Side-chain substitutions in a nanobody against a bacterial nucleotidyltransferase domain

The surface covered by this binder is assembled from helices, strands and loops of a bacterial polymerase beta nucleotidyltransferase domain-containing protein. It is chemically mixed, with aromatic and aliphatic side chains lying near acidic and basic ones.

The target sequence is: MPALDLPERHLHTLLALLKTHTPQAQVWAYGSRVNGKSHEGSDLDLVLRNPSNLSQDVPGWIELKQALQDSNLPMMVDVHQWSRLPQAFHANIEAGYVCLQV

The binder is a nanobody (VHH) of 118 residues, and its starting sequence is: EVQLVESGGGLVQAGGSLRLSCAASGFTVSSYFMGWYRQAPGKQRVVVASILTSGNTAYPDSVKGRFTISRDNAKNTVYLQMNSLKPEDTAVYYCAKPDSGDIEPSHWGQGTQVTVSS

Computed backbone of the complex, before any changes:
Amino acid sequence: MPALDLPERHLHTLLALLKTHTPQAQVWAYGSRVNGKSHEGSDLDLVLRNPSNLSQDVPGWIELKQALQDSNLPMMVDVHQWSRLPQAFHANIEAGYVCLQV
Amino acid sequence: EVQLVESGGGLVQAGGSLRLSCAASGFTVSSYFMGWYRQAPGKQRVVVASILTSGNTAYPDSVKGRFTISRDNAKNTVYLQMNSLKPEDTAVYYCAKPDSGDIEPSHWGQGTQVTVSS
Repeated sequence: MPALDLPERHLHTLLALLKTHTPQAQVWAYGSRVNGKSHEGSDLDLVLRNPSNLSQDVPGWIELKQALQDSNLPMMVDVHQWSRLPQAFHANIEAGYVCLQV
Repeated sequence: EVQLVESGGGLVQAGGSLRLSCAASGFTVSSYFMGWYRQAPGKQRVVVASILTSGNTAYPDSVKGRFTISRDNAKNTVYLQMNSLKPEDTAVYYCAKPDSGDIEPSHWGQGTQVTVSS
């Protein structure tokens, strides 16, 4: 299982914001912080998935994006909707992710 | 004020390579999802390369391993490197930009013709 390259204090902040703003979403991390190619300045890449219907947007993602930007997290957090990503990204993300919220 | 200008198309033999450029003005390319699309005669426009704001890229199976999207933020330009070209890659190629936070294109370039002869 891949591990998320993110300090524990930042993980706690992140999880709290996810629960507050998108509690209904399945949230996966992917990208450099999951595939072993990260550094301190690497973006944190997240995708929101609607477990009721993966083709539907997750409500609250605009509020989540604003809260992440206003937080004390030191890296840029890039949040996308699974429902809006091109199909080729789905395969890439499924090949390597960490589930942050079920 | 938003402009996307594609260049680099032309006629090339099968197996050859081309590099397309998309010079952007009126916005910063690194702040948006950017994509390359192509439209073959009689077909719908389809995505062939995508790059997220984070730099993550994705390609459909038909071009994966042959095409590479990249960007040069200093030149505000997006590129499509096309290798091992096939006659079925013959199309007009477009770059496109969505609105902020979106992936559906809202602005398109004029396109550049790529013709791959056998």

Residues are numbered sequentially along each chain, without an antibody numbering scheme. All structures and effects described here come from computation, and none has been measured by experiment. Each trial makes one or two substitutions in the baseline, meaning the best design so far, and is judged against it. Substitutions are always in the binder, and they fall in its complementarity-determining regions (CDRs).

Trial 1 tests L52I+I103E, and with these substitutions the predicted affinity of the binder for the target falls. The first moves a branch in a CDR2 side chain closer to the backbone, and the second puts a negative charge in place of a hydrophobic CDR3 residue. Neither the starting design nor this variant can be placed reliably on the target, so contacts cannot explain the result. The starting design remains the baseline.

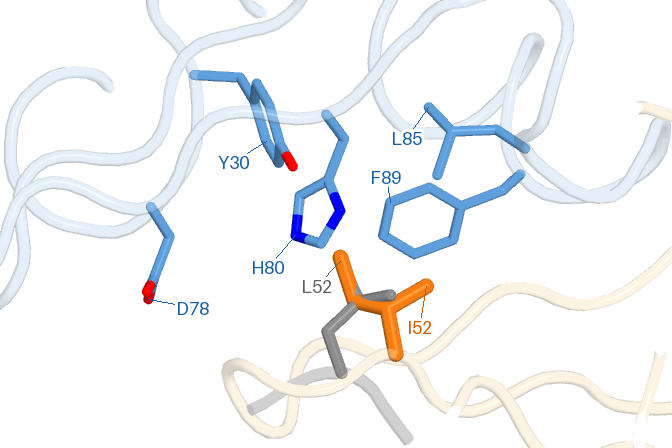
Binder substitution L52I, with the old side chain in gray, the new one in orange, and target residues Y30, D78, H80, L85 and F89 in blue. In every panel, a dashed line is a polar contact in that particular model; only those that persist from model to model count as bonds in the text.

In trial 2, P105V is predicted to be unfavorable for binding. Proline restricts the backbone, so valine at this position may leave CDR3 more flexible. That is only an inference, because the binder's position on the target is uncertain both before and after the change. P105 is kept.

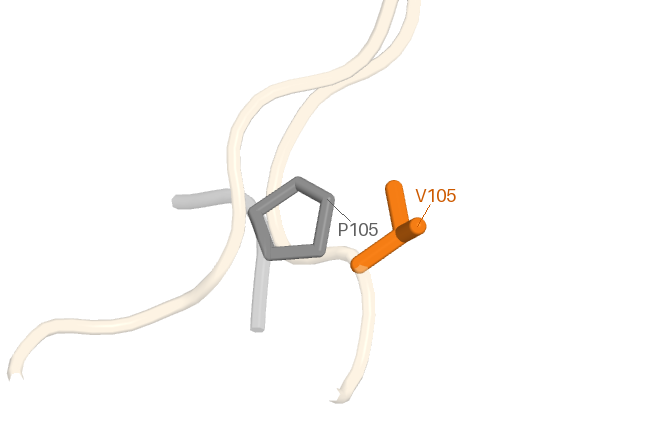
Binder substitution P105V, with no target residue near enough to be drawn.

Trial 3 makes T53R, and the predicted change in binding is a large increase. With threonine at this CDR2 position, the binder has no dependable placement. With arginine it has one, in which R53 forms a salt bridge with target D43 and lies against target M76, both loop residues. Arginine suits such a site because its positive tip can pair with a carboxylate while its long stem covers a nonpolar neighbor. This pairing plausibly anchors the binder, and T53R enters the baseline.

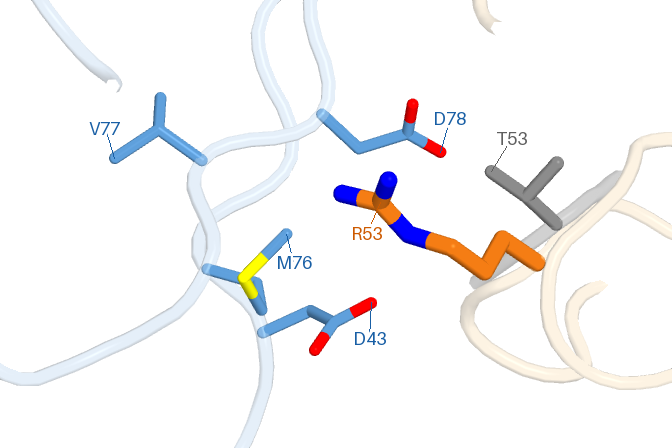
Binder substitution T53R, shown with target D43, M76, V77 and D78.

Upon F33I+I103L in trial 4, the complex is expected to form much less readily. In the baseline, binder F33 in CDR1 rests on target P86, and binder I103 meets target H80, L85 and P86. The new I33 contacts target H80 instead, while L103 shifts to target R84. Farther away, binder R53 loses both D43 and M76, and binder G101 loses a backbone hydrogen bond to target K65. Both substitutions preserve hydrophobic character, which suggests that altered shape unsettles the interface, although their separate effects are unknown. Neither is kept.

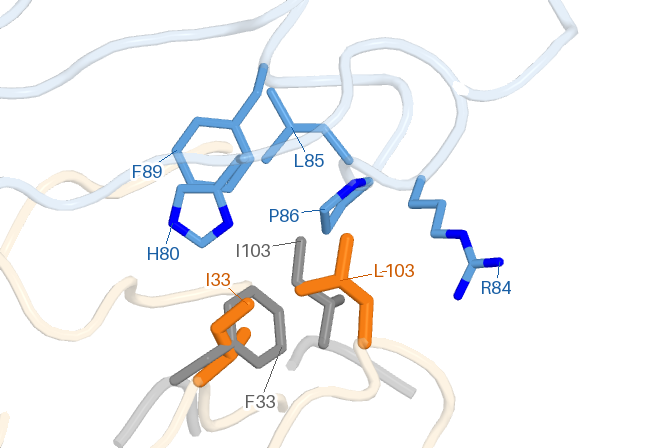
Binder substitutions F33I+I103L, shown with target H80, R84, L85, P86 and F89.

For A58W in trial 5, the computed result is much weaker binding to the target. Binder A58, in CDR2, sits against the helical target residues A88 and F89. Tryptophan replaces its methyl group with a bulky double ring, and the binder no longer has a well-defined position. The likely reading is that the two proteins approach too closely here to admit the ring. The baseline keeps alanine.

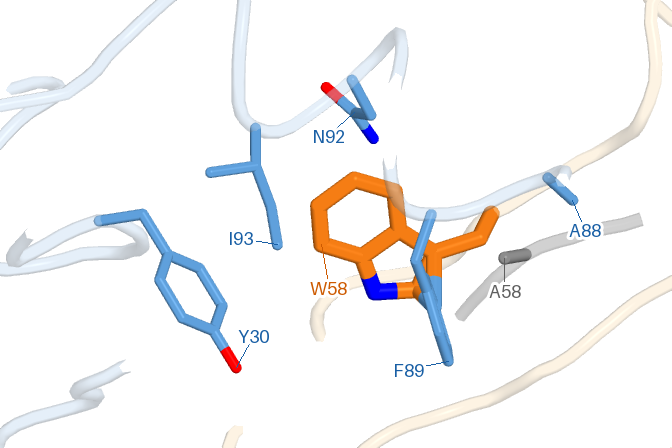
Binder substitution A58W, shown with target Y30, A88, F89, N92 and I93.

With S50F+Y59V in trial 6, the modelled affinity falls sharply. Beforehand, binder S50 fits against target F89, and binder Y59 only grazes target A88. After these CDR2 changes there is no trustworthy arrangement of the complex to inspect. Phenylalanine may be too large for the space that serine occupies, but the loss of the tyrosine could also contribute. The pair is set aside.

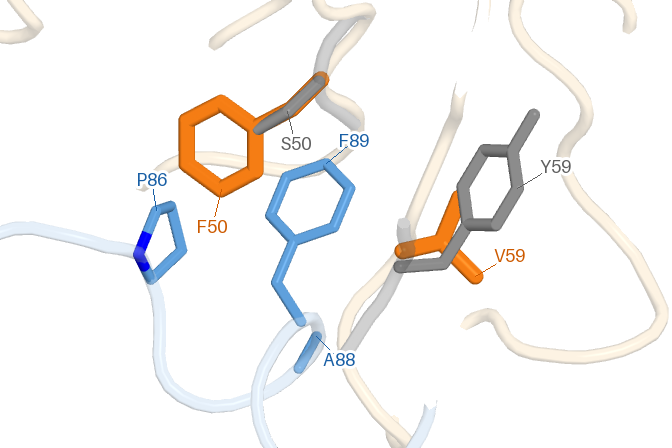
Binder substitutions S50F+Y59V, shown with target P86, A88 and F89.

In trial 7, L52G is predicted to be strongly unfavorable for binding. Binder L52 nestles against target Y30, H80 and F89, whose rings come together from a loop, a strand and a helix. Glycine removes the side chain and frees the backbone, and the binder's placement becomes uncertain. This cluster of rings probably needs a nonpolar partner to cover it. Leucine stays in the baseline.

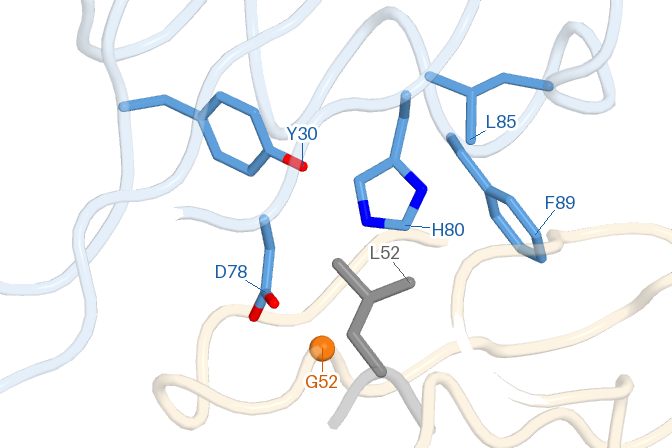
Binder substitution L52G, shown with target Y30, D78, H80, L85 and F89.

Trial 8 makes R53M, and the predicted change in binding is a large decrease. Where arginine pairs with target D43 and leans on target M76, methionine only brushes target D43 and D78. Methionine retains much of the length and flexibility of arginine but has no charge to offer these aspartates. Taken with the threonine of the starting design, this suggests that the positive group is central to what R53 does. Arginine is retained.

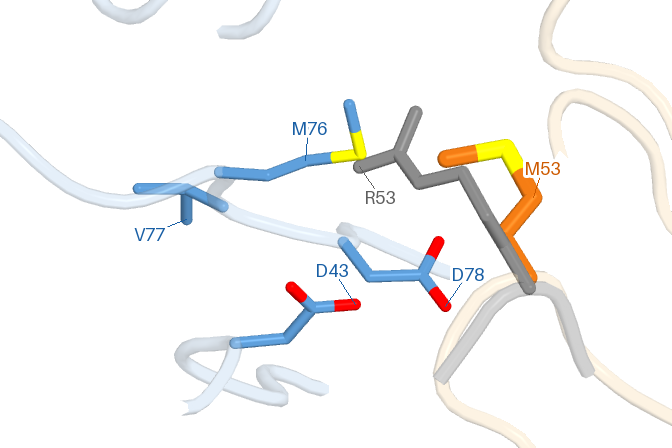
Binder substitution R53M, shown with target D43, M76, V77 and D78.

Upon I103V in trial 9, the complex is expected to form more readily. Valine is one carbon smaller than isoleucine and has the same branch next to the backbone. It keeps the contacts with target H80 and L85 and exchanges target P86 for R84, so the shorter side chain may seat CDR3 more comfortably. The gain comes even though binder G101 loses its backbone hydrogen bond to target K65, a reminder that one lost bond need not decide an outcome. I103V joins T53R in the baseline.

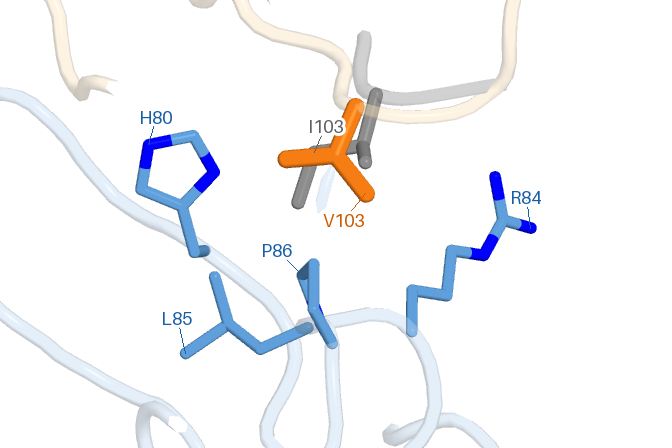
Binder substitution I103V, shown with target H80, R84, L85 and P86.

For L52M+D102G in trial 10, the computed result is tighter binding. Binder M52 keeps the leucine's contacts with target Y30, H80 and F89 and also reaches target L85, as a longer, unbranched side chain can. In CDR3, binder D102 gives up its salt bridge with target R84, leaving a glycine in faint contact with target W61. Binder E104 now pairs with R84 instead, while binder R53 loses a contact with target D78. Fuller packing, the new charge partner or both could account for the gain, and this trial cannot separate them. Both substitutions are carried forward.

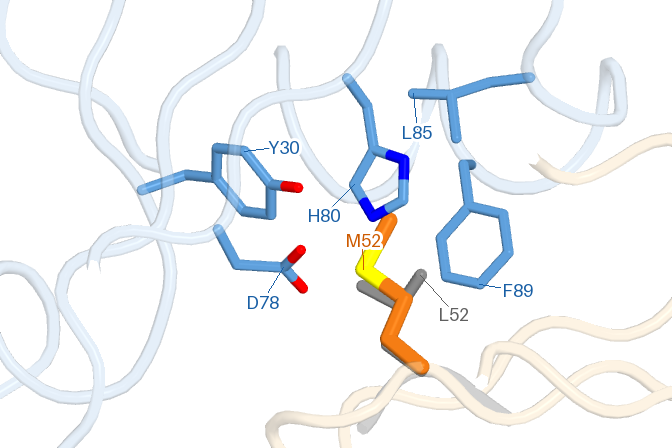
Binder substitution L52M, shown with target Y30, D78, H80, L85 and F89.

With S54D+N56D in trial 11, the predicted affinity drops steeply. In the baseline, binder S54 and N56 each form a hydrogen bond with the target strand residue D45, and S54 also lies against target D43. The variant docks differently, with D54 just touching target W61 and R84, and D56 forming a salt bridge with target K65. The added negative charges in CDR2 are probably repelled by the target's aspartates, and the new salt bridge does not make up for the lost arrangement. The baseline is unchanged.

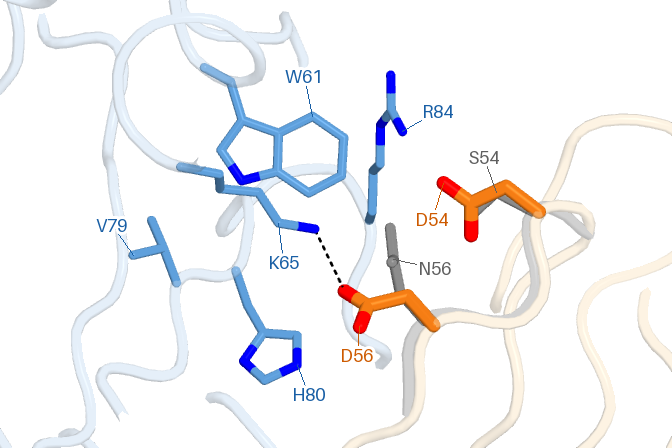
Binder substitutions S54D+N56D, with the old binder laid onto the new pose, shown with target W61, K65, V79, H80 and R84.

In trial 12, Y59W is computed to be strongly unfavorable for binding. Tyrosine and tryptophan both make only glancing contact with target A88, and elsewhere binder R53 regains its contact with target D78. These contacts do not explain so large a loss. Y59 is kept, and the result warns that a residue with little direct contact is not necessarily free to vary.

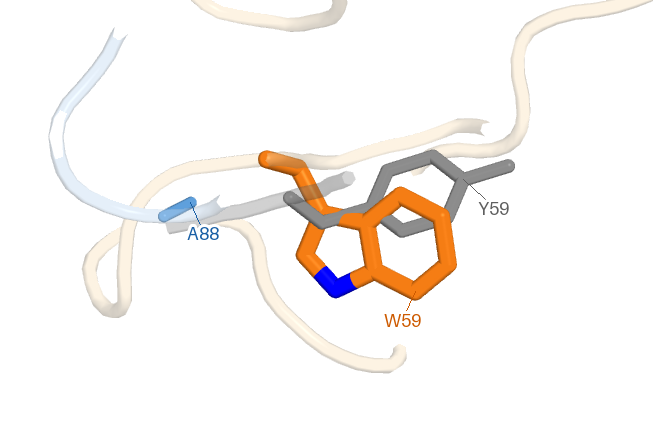
Binder substitution Y59W, shown with target A88.

Trial 13 makes S50Y+E104D, and the modelled change in binding is a large decrease. Binder Y50 touches target P86 as well as F89, which serine already reaches. In CDR3, D104 has no lasting contact to replace the glutamate's salt bridge with target R84, and binder V103 comes away from target R84 and L85. Aspartate, one carbon shorter, may fail to reach the arginine, or the bulky tyrosine may push CDR3 off the surface. Crowding would also fit trial 6, though neither trial changes position 50 alone. Both substitutions are dropped.

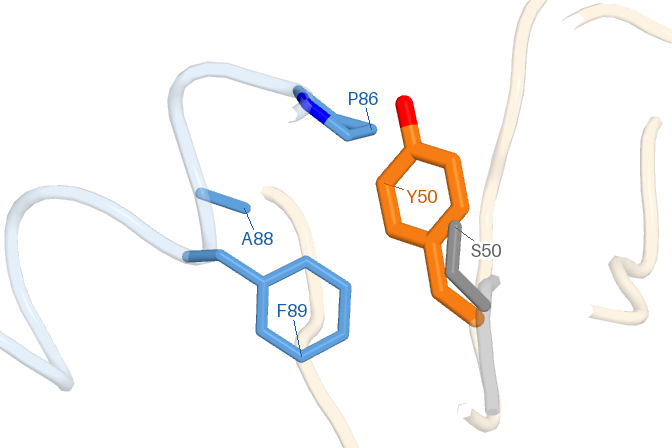
Binder substitution S50Y, shown with target P86, A88 and F89.

For A58Y in trial 14, the computed result is much weaker binding. The close fit of binder A58 against target A88 and F89 gives way to a complex with no reliable geometry. Tyrosine is smaller than the tryptophan of trial 5 yet fares similarly, which strengthens the inference that there is no room for an aromatic ring against this helix. Alanine stays.

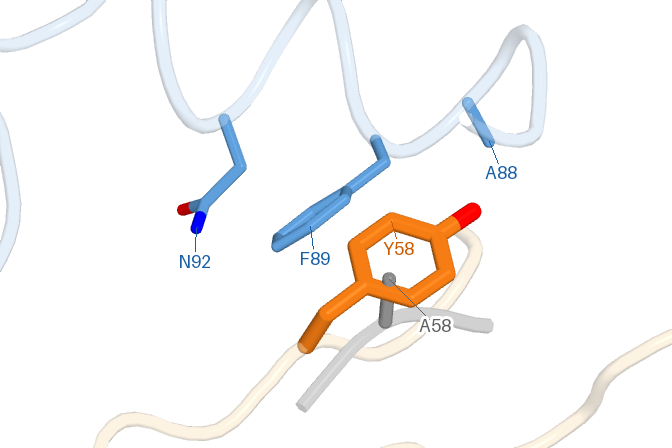
Binder substitution A58Y, shown with target A88, F89 and N92.

For G102F in trial 15, computed binding is essentially unaltered. Glycine scarcely reaches the helical target residue W61, whereas phenylalanine settles against it. Binder R53 also regains target D78, and the backbone hydrogen bond from binder G101 to target K65 returns. There is evidently room for a ring here, but the added contacts bring no clear benefit, perhaps because giving up glycine's backbone freedom offsets them. The baseline keeps G102.

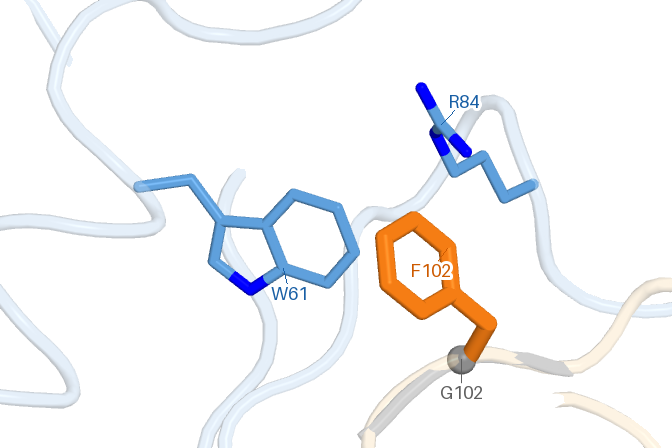
Binder substitution G102F, shown with target W61 and R84.

With N56K+G101Y in trial 16, the predicted affinity falls a long way. In the baseline, binder N56 forms a hydrogen bond with target D45, and binder G101 in CDR3 skims target W61, K65, V79 and H80. The variant cannot be positioned with any confidence. Lysine might seem a natural partner for D45, but it may be too long to reproduce the asparagine's geometry, and tyrosine may not fit where glycine passes close to the surface. Either could be responsible, and neither is adopted.

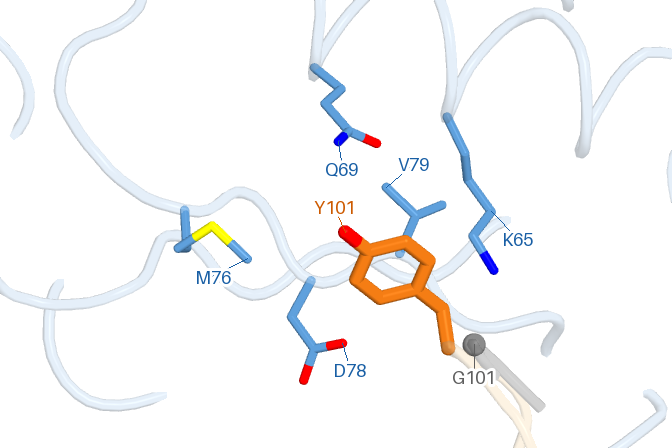
Binder substitution G101Y, shown with target K65, Q69, M76, D78 and V79.

The best design overall is the baseline established in trial 10, which carries L52M+T53R+D102G+I103V. It is predicted to bind far better than the starting design, and its interface is modelled with confidence.

Its sequence is: EVQLVESGGGLVQAGGSLRLSCAASGFTVSSYFMGWYRQAPGKQRVVVASIMRSGNTAYPDSVKGRFTISRDNAKNTVYLQMNSLKPEDTAVYYCAKPDSGGVEPSHWGQGTQVTVSS

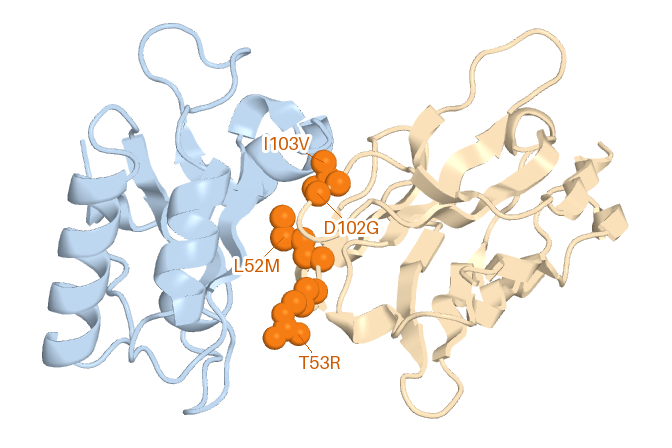
The whole final complex, with the target in pale blue, the binder in pale orange, and the side chains that differ from the start as orange spheres.

Against this target, the predictions favor a CDR2 that answers both the acidic and the aromatic parts of the surface. The clearest preference is for arginine at binder position 53, pairing with target D43 and covering M76. Beside it, the neutral, polar S54 and N56 form hydrogen bonds with target D45, and making both acidic is strongly disfavored. Binder position 52 calls for a sizeable nonpolar side chain against target Y30, H80, L85 and F89, with methionine in the best design. Around target P86, A88 and F89, the favored arrangement combines the ring of binder F33 with small residues at 50 and 58, while binder T57 makes a backbone hydrogen bond to target N92.

In CDR3, the predictions favor a compact valine at 103 against target H80, R84 and L85, accompanied by a glutamate at 104 that reaches R84. Binder position 102 accepts glycine or phenylalanine about equally. The single changes to avoid are aromatic rings at 58, glycine at 52, loss of the arginine at 53, tryptophan at 59 and, judging from the starting design, valine in place of P105. Large rings at 50 or 101 and a shorter acid at 104 also look unpromising, though that evidence comes only from paired substitutions.